# Substitutions in a nanobody designed against a Brevundimonas PIN domain protein

The starting design is a nanobody (VHH) that sits across helices and adjoining loops of its target, a PIN domain-containing protein from Brevundimonas. All structures and outcomes here reflect how a computer model sees the interface, and none is a laboratory measurement.

Target sequence: MIHLDTQVVAWLYLRKTKNLSDVAKRLLRRSGAPVISPLVVVELEILTELGRINPPSVPDMIAALEDQIGLVQSDASMSAVAQAACRFGWTRDPFDRLIVANAMADGARLITADQMILRHFDQAVW

Starting nanobody: QVQLVESGGGLVQPGGSLRLSCAASGRGFEKLTMNWVRQPPGKGLEWVSGIYSKDGHQVYADSVEGRFTIIRDNDKKMVYLQMTSLKTEDTAVYYCAKDVLLFLFAEGALTSEGQGTQVTVSS

In silico complex, binder last:
Amino acid sequence: MIHLDTQVVAWLYLRKTKNLSDVAKRLLRRSGAPVISPLVVVELEILTELGRINPPSVPDMIAALEDQIGLVQSDASMSAVAQAACRFGWTRDPFDRLIVANAMADGARLITADQMILRHFDQAVW
Amino acid sequence: QVQLVESGGGLVQPGGSLRLSCAASGRGFEKLTMNWVRQPPGKGLEWVSGIYSKDGHQVYADSVEGRFTIIRDNDKKMVYLQMTSLKTEDTAVYYCAKDVLLFLFAEGALTSEGQGTQVTVSS
Repeated sequence: MIHLDTQVVAWLYLRKTKNLSDVAKRLLRRSGAPVISPLVVVELEILTELGRINPPSVPDMIAALEDQIGLVQSDASMSAVAQAACRFGWTRDPFDRLIVANAMADGARLITADQMILRHFDQAVW
Repeated sequence: QVQLVESGGGLVQPGGSLRLSCAASGRGFEKLTMNWVRQPPGKGLEWVSGIYSKDGHQVYADSVEGRFTIIRDNDKKMVYLQMTSLKTEDTAVYYCAKDVLLFLFAEGALTSEGQGTQVTVSS
């Protein structure tokens, strides 16, 4: 099982696949349906509100990736994710922390280019 | 299954304009994300532009942003590529295609579904 962070989702939607590492590309080809935390959807909405990305609709963006690569959302409970988020302290960014915690709760690897996550989360890959 | 036929290519001078057409037949066209890809002489396929089915959001490669416009007409089952400010680097066979995202991971793995249409930009 593999998780994607918000930046990877945005790059896939915008077709900026040149930004993906060779490892990320291989994992996306070989793995089953990629998974996101529901917090990725919330972060995409906030980024859209801030003008940092410009999809007409985040729900339609997610639906398009479901259709194209089988993207699904994690069904881990919010309490399980919150408990996992309390087991580490190397980041204070709430989205990074909860997205990593959701991957932990699912026992999943996380595809991310974020160097802090890569240093501290053993299941982070790039 | 959707079948795709490209047309509208030709010879133009640098700075010129051209409009490519892609005619789709079959069921389900309106639900597909549609794309243009191109193959420059002696090179592999590269993605040019896409248009999402659900929100009509247009996406472009950096090399064509601001010069090319992708348009879809679901009633006529058509996709267009309006090209302006053409450069010699735009010389290629142009193909329309669906579902290119997995192709972009593999680079050059996509088999085009049509014959393509030749665009030549030359002085």

Numbering is sequential along each chain and follows no antibody scheme. The binder's Tyr52, Asp55 and His57 hydrogen-bond to target Tyr13. Nearby, binder Trp47 and Val59 rest against target Arg15, and binder Asp62 forms a salt bridge with target Lys16. The binder's CDR3 loop sets Leu101 against target Gln68 and Ile69, and Phe105 in a leucine-rich patch. Each step modifies the parent, meaning the best design so far, and is compared with it.

## Step 1: Y52F

Binder Tyr52 touches target Tyr13 and Ala64 and hydrogen-bonds to the Tyr13 backbone. Should Y52F be adopted, the target is predicted to be held more weakly. The variant cannot be placed reliably. Phenylalanine lacks only the hydroxyl, which suggests that the hydrogen bond matters.

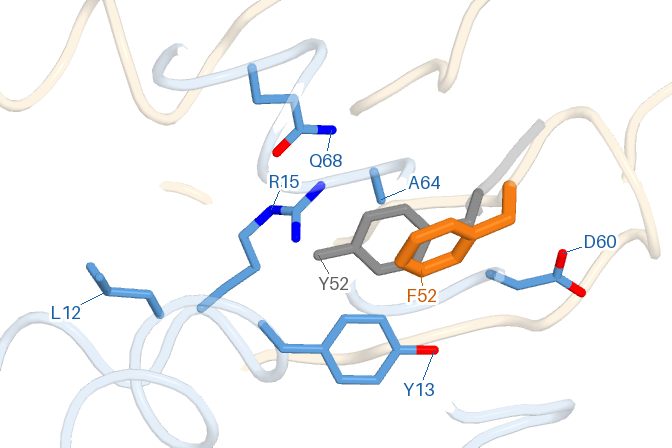
Y52F is shown near target Tyr13 and Ala64, with the old side chain gray, the new one orange and target residues blue. In every panel, a dashed line is a polar contact in that particular model; the text follows the consensus of the predictions, so the two can differ.

## Step 2: Y52H

Histidine replaces the same tyrosine beside target Tyr13 and Ala64. Following Y52H, the nanobody is expected to bind more weakly. Its placement is uncertain. Histidine can form hydrogen bonds, but may be too short to reach the target backbone.

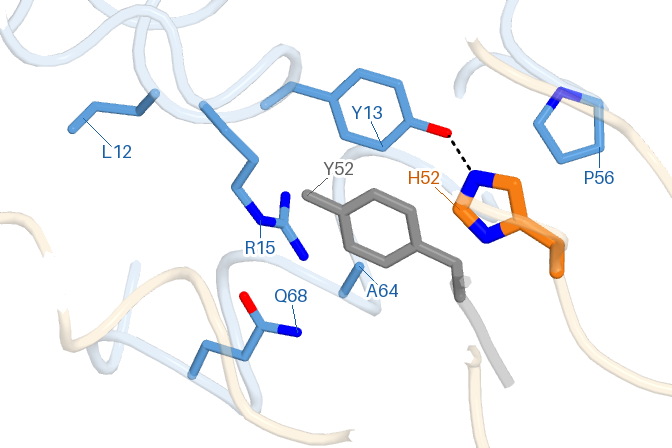
Y52H is shown with target Tyr13, Pro56 and Ala64.

## Step 3: S53Y

Binder Ser53, which has no consistent target contact, becomes tyrosine. Given S53Y, the variant is expected to fall short of the parent in binding. No dependable arrangement emerges, and the bulky ring may disturb the loop that faces target Tyr13.

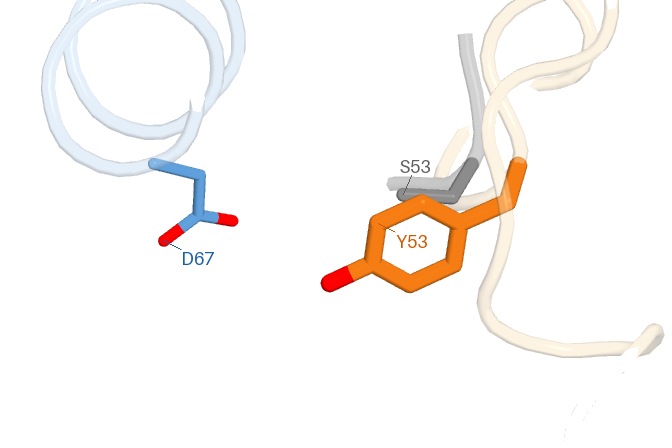
S53Y is shown with target Asp67.

## Step 4: L104I

Binder Leu104, which rests against target Thr17, becomes its isomer isoleucine. L104I is likely a setback for predicted binding. The model leaves the new contacts unresolved. Isoleucine branches closer to the backbone, which may suit this loop less well.

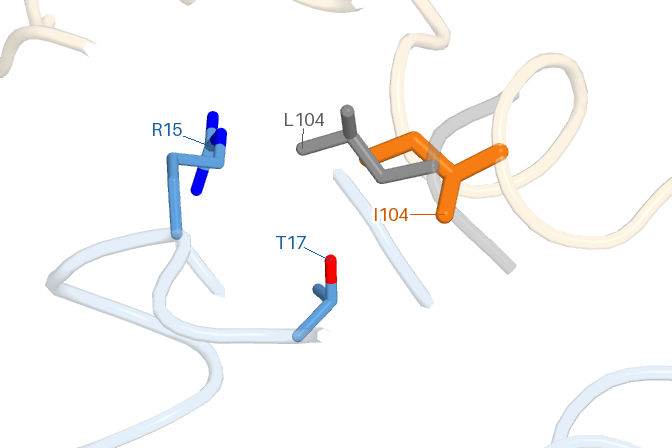
L104I is shown beside target Arg15 and Thr17.

## Step 5: Y52V

Valine replaces binder Tyr52, the ring that meets target Tyr13 and Ala64. Our model suggests that Y52V hinders recognition of the target. The complex is poorly defined, plausibly because valine offers neither the ring's surface nor its hydroxyl.

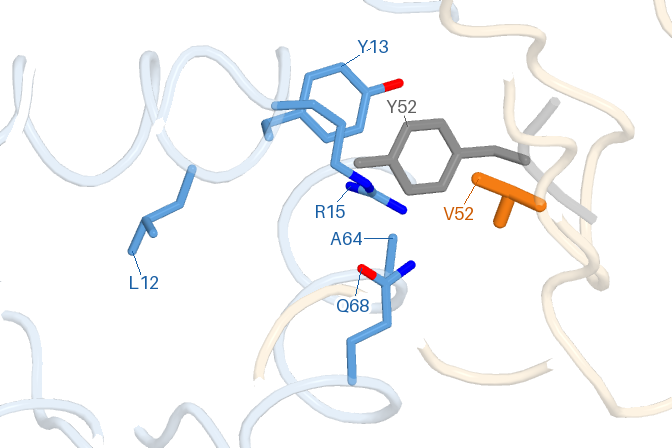
Y52V is shown among target Tyr13, Arg15 and Ala64.

## Step 6: L104Y

Tyrosine takes the place of binder Leu104, next to target Thr17. Binding-wise, the L104Y variant is predicted to be impaired. It has no trustworthy placement. With both an isomer and a larger ring faring worse, leucine's particular shape may matter here.

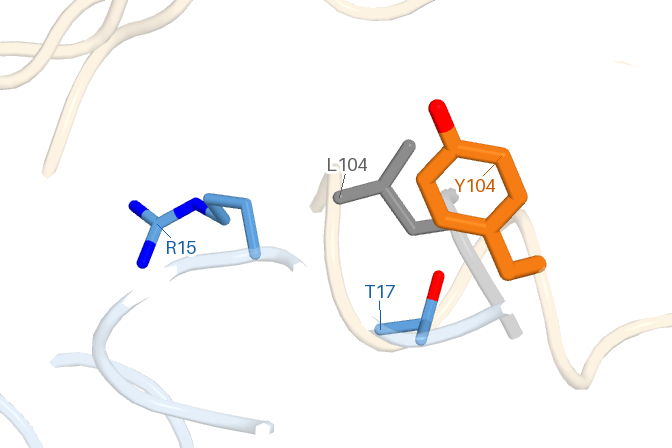
L104Y is shown beside target Arg15 and Thr17.

## Step 7: D55G and L101V

Binder Asp55 hydrogen-bonds to target Tyr13 and touches Pro56, while binder Leu101 lies against target Gln68 and Ile69. Should D55G and L101V be adopted, the target is expected to be held less tightly. The resulting geometry is unclear. Both substitutions trim contacting side chains, so either could be responsible.

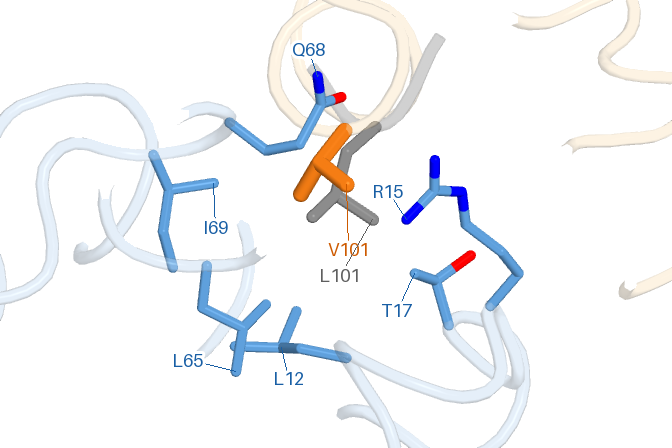
L101V is shown with target Leu65, Gln68 and Ile69.

## Step 8: L102F

Binder Leu102 only grazes target Ile69. Following L102F, the nanobody is predicted to bind more weakly, so the starting design remains the parent. The model cannot settle on a placement, and so faint an original contact does little to explain the loss.

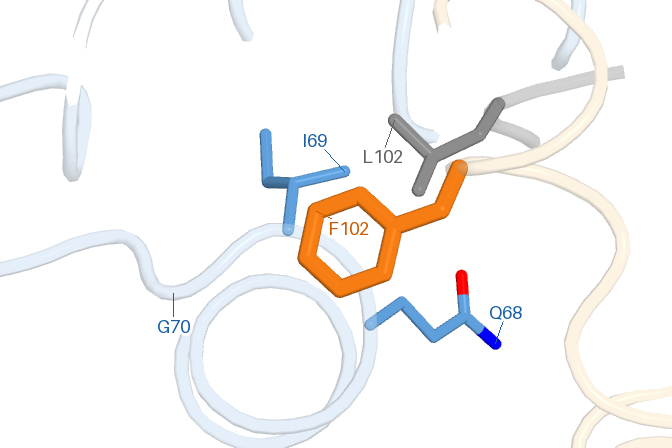
L102F is shown near target Gln68, Ile69 and Gly70.

## Step 9: H57F and F105L

Binder His57 hydrogen-bonds to target Tyr13 and touches both it and Pro56. Binder Phe105 lies against target Leu12, Thr17, Leu20, Leu28 and Arg29, with a backbone hydrogen bond to Arg29. Given H57F and F105L, the variant is expected to far surpass the parent in binding, and both are carried forward.

Phe57 gives up the hydrogen bond but adds target Leu14 and Asn54 to its contacts. Leu105 keeps the backbone bond and every neighbour except target Leu20. A nonpolar ring may better suit the largely hydrophobic surface around target Tyr13, and leucine may fit its patch more easily. Neither substitution can be credited alone.

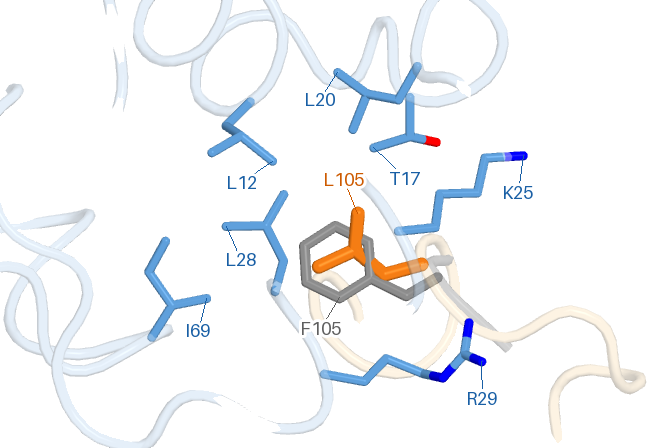
F105L is shown among target Leu12, Thr17, Leu20, Leu28 and Arg29.

## Step 10: K54F and F57V

Binder Lys54 touches target Asp60, and binder Phe57 covers target Tyr13, Leu14, Asn54 and Pro56. K54F with F57V is likely a large setback for computed binding. No reliable complex emerges. Valine may be too small to cover that surface, and position 54 loses a positive charge near acidic target residues, but these effects cannot be separated.

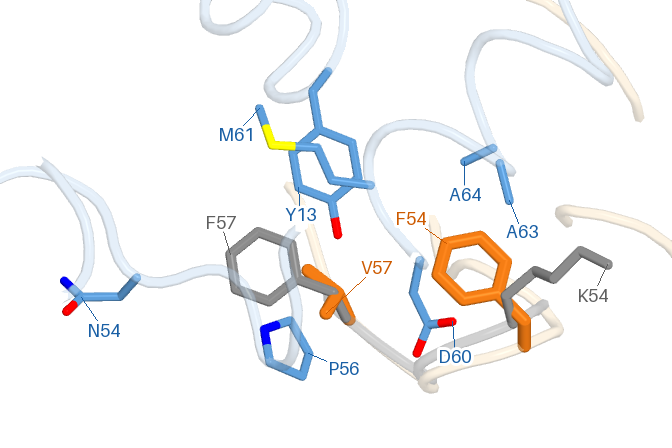
F57V and K54F are shown with target Tyr13, Pro56, Asp60 and Ala63.

## Step 11: Y52W

In this parent, binder Tyr52 touches target Tyr13, Arg15 and Ala64, hydrogen-bonding to Arg15 and the Tyr13 backbone. Our model suggests that Y52W weakens recognition of the target. Trp52 still touches target Tyr13 and Arg15 and hydrogen-bonds to Tyr13, but loses the Ala64 contact and the Arg15 bond. The larger ring probably cannot reproduce tyrosine's geometry.

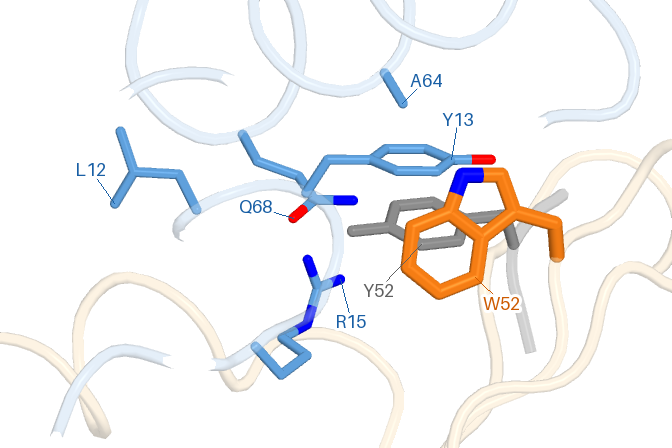
Y52W is shown with target Tyr13, Arg15 and Ala64.

## Step 12: K54R

Arginine replaces binder Lys54, which lies against target Asp60. Binding-wise, the K54R variant is predicted to be improved, and it becomes the parent. Arg54 runs along target Ala63 and forms a salt bridge with Asp67, while binder Leu104 loses contact with target Arg15. Since the charge is unchanged, the gain probably comes from arginine's longer reach and broad charged tip.

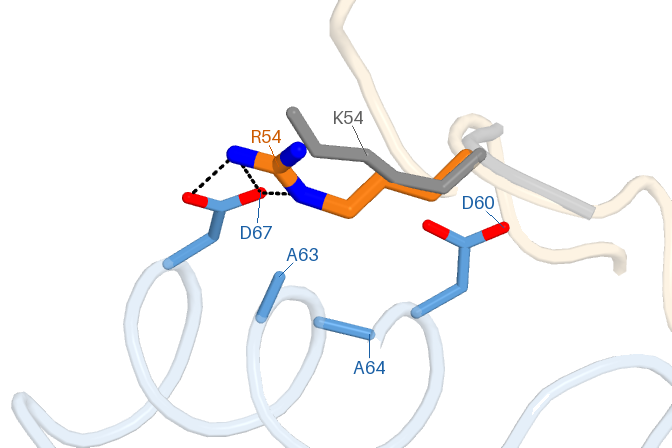
K54R is shown with target Asp60, Ala63 and Asp67.

## Step 13: R54Y and L105G

Binder Arg54 touches target Ala63 and pairs with Asp67. Binder Leu105 meets target Leu12, Thr17 and Leu28, with a backbone hydrogen bond to Arg29. Should R54Y and L105G be adopted, a weaker hold on the target is predicted.

Tyr54 touches target Ala63 and Ala64 without a salt bridge, and Gly105 makes no lasting contact. Target Gln68 exchanges binder Leu101 for binder Thr33 as a neighbour. Losing the charge pair, the leucine's contacts or both could explain the decline.

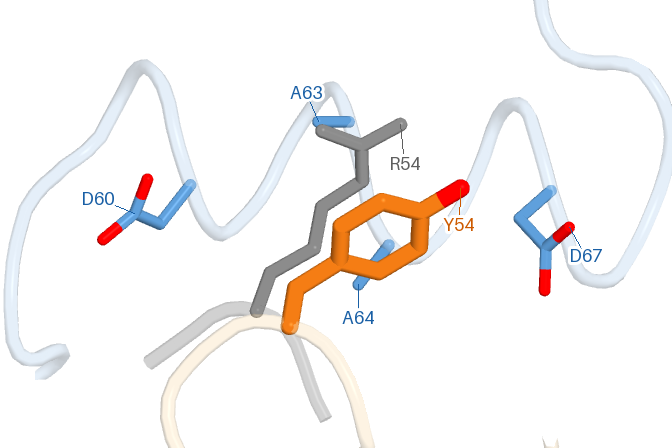
R54Y is shown with target Ala63, Ala64 and Asp67.

## Step 14: F103E

Binder Phe103, which makes no persistent target contact, becomes glutamate. Following F103E, the nanobody is predicted to bind more strongly, and the substitution is kept.

Glu103 does not engage the target either. Elsewhere, binder Asp99 and Leu104 gain contacts with target Gln68 and Arg15 respectively, while binder Leu105 leaves target Leu28. The loop may settle differently, but the contacts offer no direct explanation.

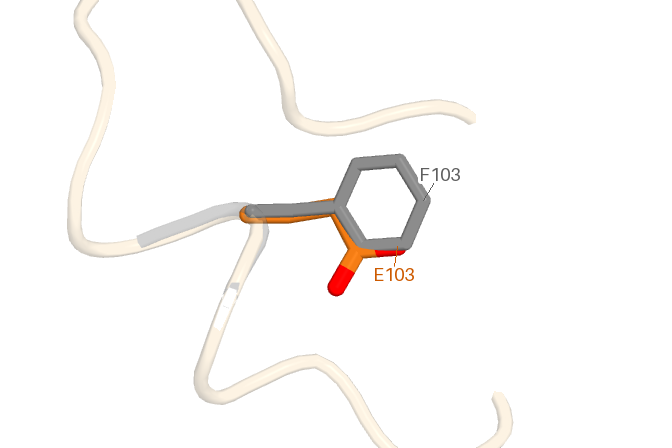
F103E is shown with no target residue close enough to draw.

## Step 15: L102G and A106D

Binder Leu102 now rests on target Ile69, and binder Ala106 on target Arg29. Given L102G and A106D, the variant is expected to bind less well than the parent.

Gly102 has no stable contact, and Asp106 touches target Arg29 without forming a salt bridge. Binder Leu101 loses target Gln68, although binder Leu105 regains target Leu28. Glycine may loosen the loop, but the aspartate could also contribute.

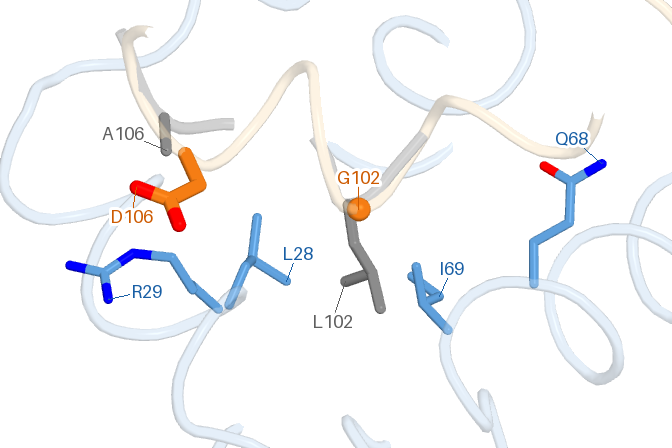
L102G and A106D are shown with target Arg29, Gln68 and Ile69.

## Step 16: Y52P and D99Y

Binder Tyr52 touches target Tyr13 and Ala64 and bonds to the Tyr13 backbone, while binder Asp99 meets target Gln68. Y52P with D99Y is likely a major setback for modelled binding. The variant's position is uncertain. Proline removes the aromatic ring and hydroxyl and may distort the backbone, while Tyr99 may add crowding.

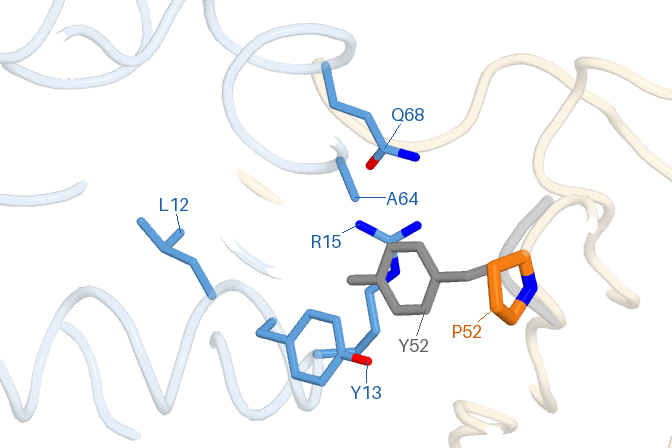
Y52P is shown near target Tyr13 and Ala64, with the variant laid onto the parent's pose.

## Step 17: Q58P and L102P

Binder Gln58 has no regular target contact, and binder Leu102 lies against target Ile69. Our model suggests that Q58P and L102P together hinder recognition of the target.

Pro58 gains no steady partner, and Pro102 only brushes target Gln68. Binder Leu105 gains target Leu28 but no longer lies against Thr17, Lys25 or Arg29, and binder Glu107 forms a salt bridge with target Arg29. One or both prolines probably reshape the binding surface at a cost that this bridge does not repay.

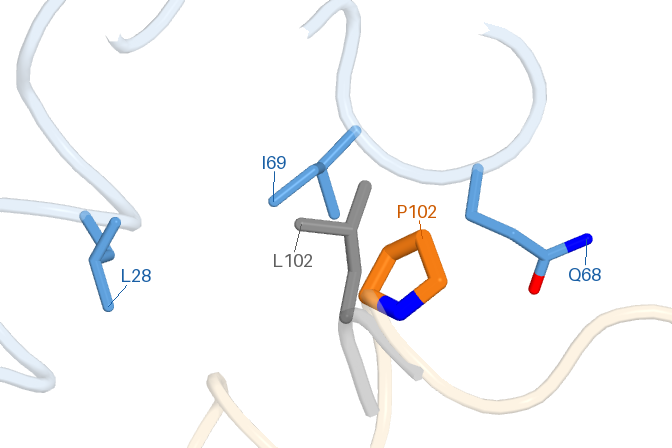
L102P is shown with target Leu28, Gln68 and Ile69.

## The final design

The best design is the step 14 variant, which carries K54R, H57F, F103E and F105L. It is predicted to bind far better than the start, and its interface is modelled with confidence.

Final sequence: QVQLVESGGGLVQPGGSLRLSCAASGRGFEKLTMNWVRQPPGKGLEWVSGIYSRDGFQVYADSVEGRFTIIRDNDKKMVYLQMTSLKTEDTAVYYCAKDVLLELLAEGALTSEGQGTQVTVSS

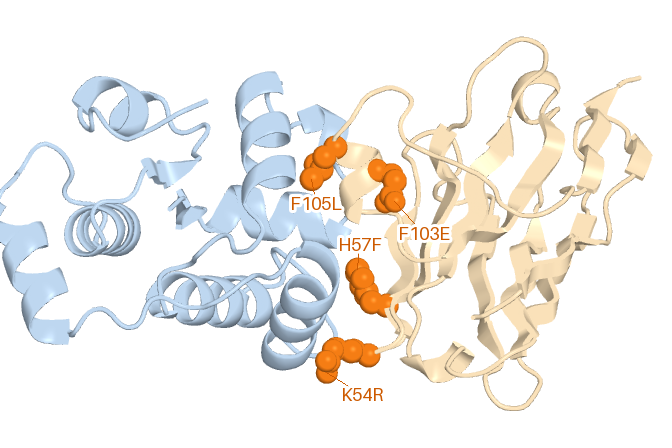
The final complex shows the target in pale blue and the binder in pale orange, with the side chains of K54R, H57F, F103E and F105L as orange spheres.

## What this target wants from a binder

The predictions favor surrounding target Tyr13 with binder Tyr52, whose ring and hydroxyl no tested replacement matches, a hydrogen-bonding Asp55 and a nonpolar ring at 57. At binder position 54 they favor arginine, which reaches target Asp67. Binder Trp47, Val59 and Asp62 cover target Leu14 to Lys16, though alternatives there are untested.

In CDR3, the favored design has leucines at 101 and 102 against target Ile69, at 104 against target Thr17, and at 105 beside target Thr17 and Arg29. Glutamate is preferred to phenylalanine at 103, off the interface. The evidence for binder positions 55, 57, 101 and 105 comes only from paired substitutions.

The predictions argue against replacing binder Tyr52 or Leu104, and against aromatic bulk at 53 or 102. Glycine and proline in the binding loops also appear best avoided, although each is tested only alongside another substitution.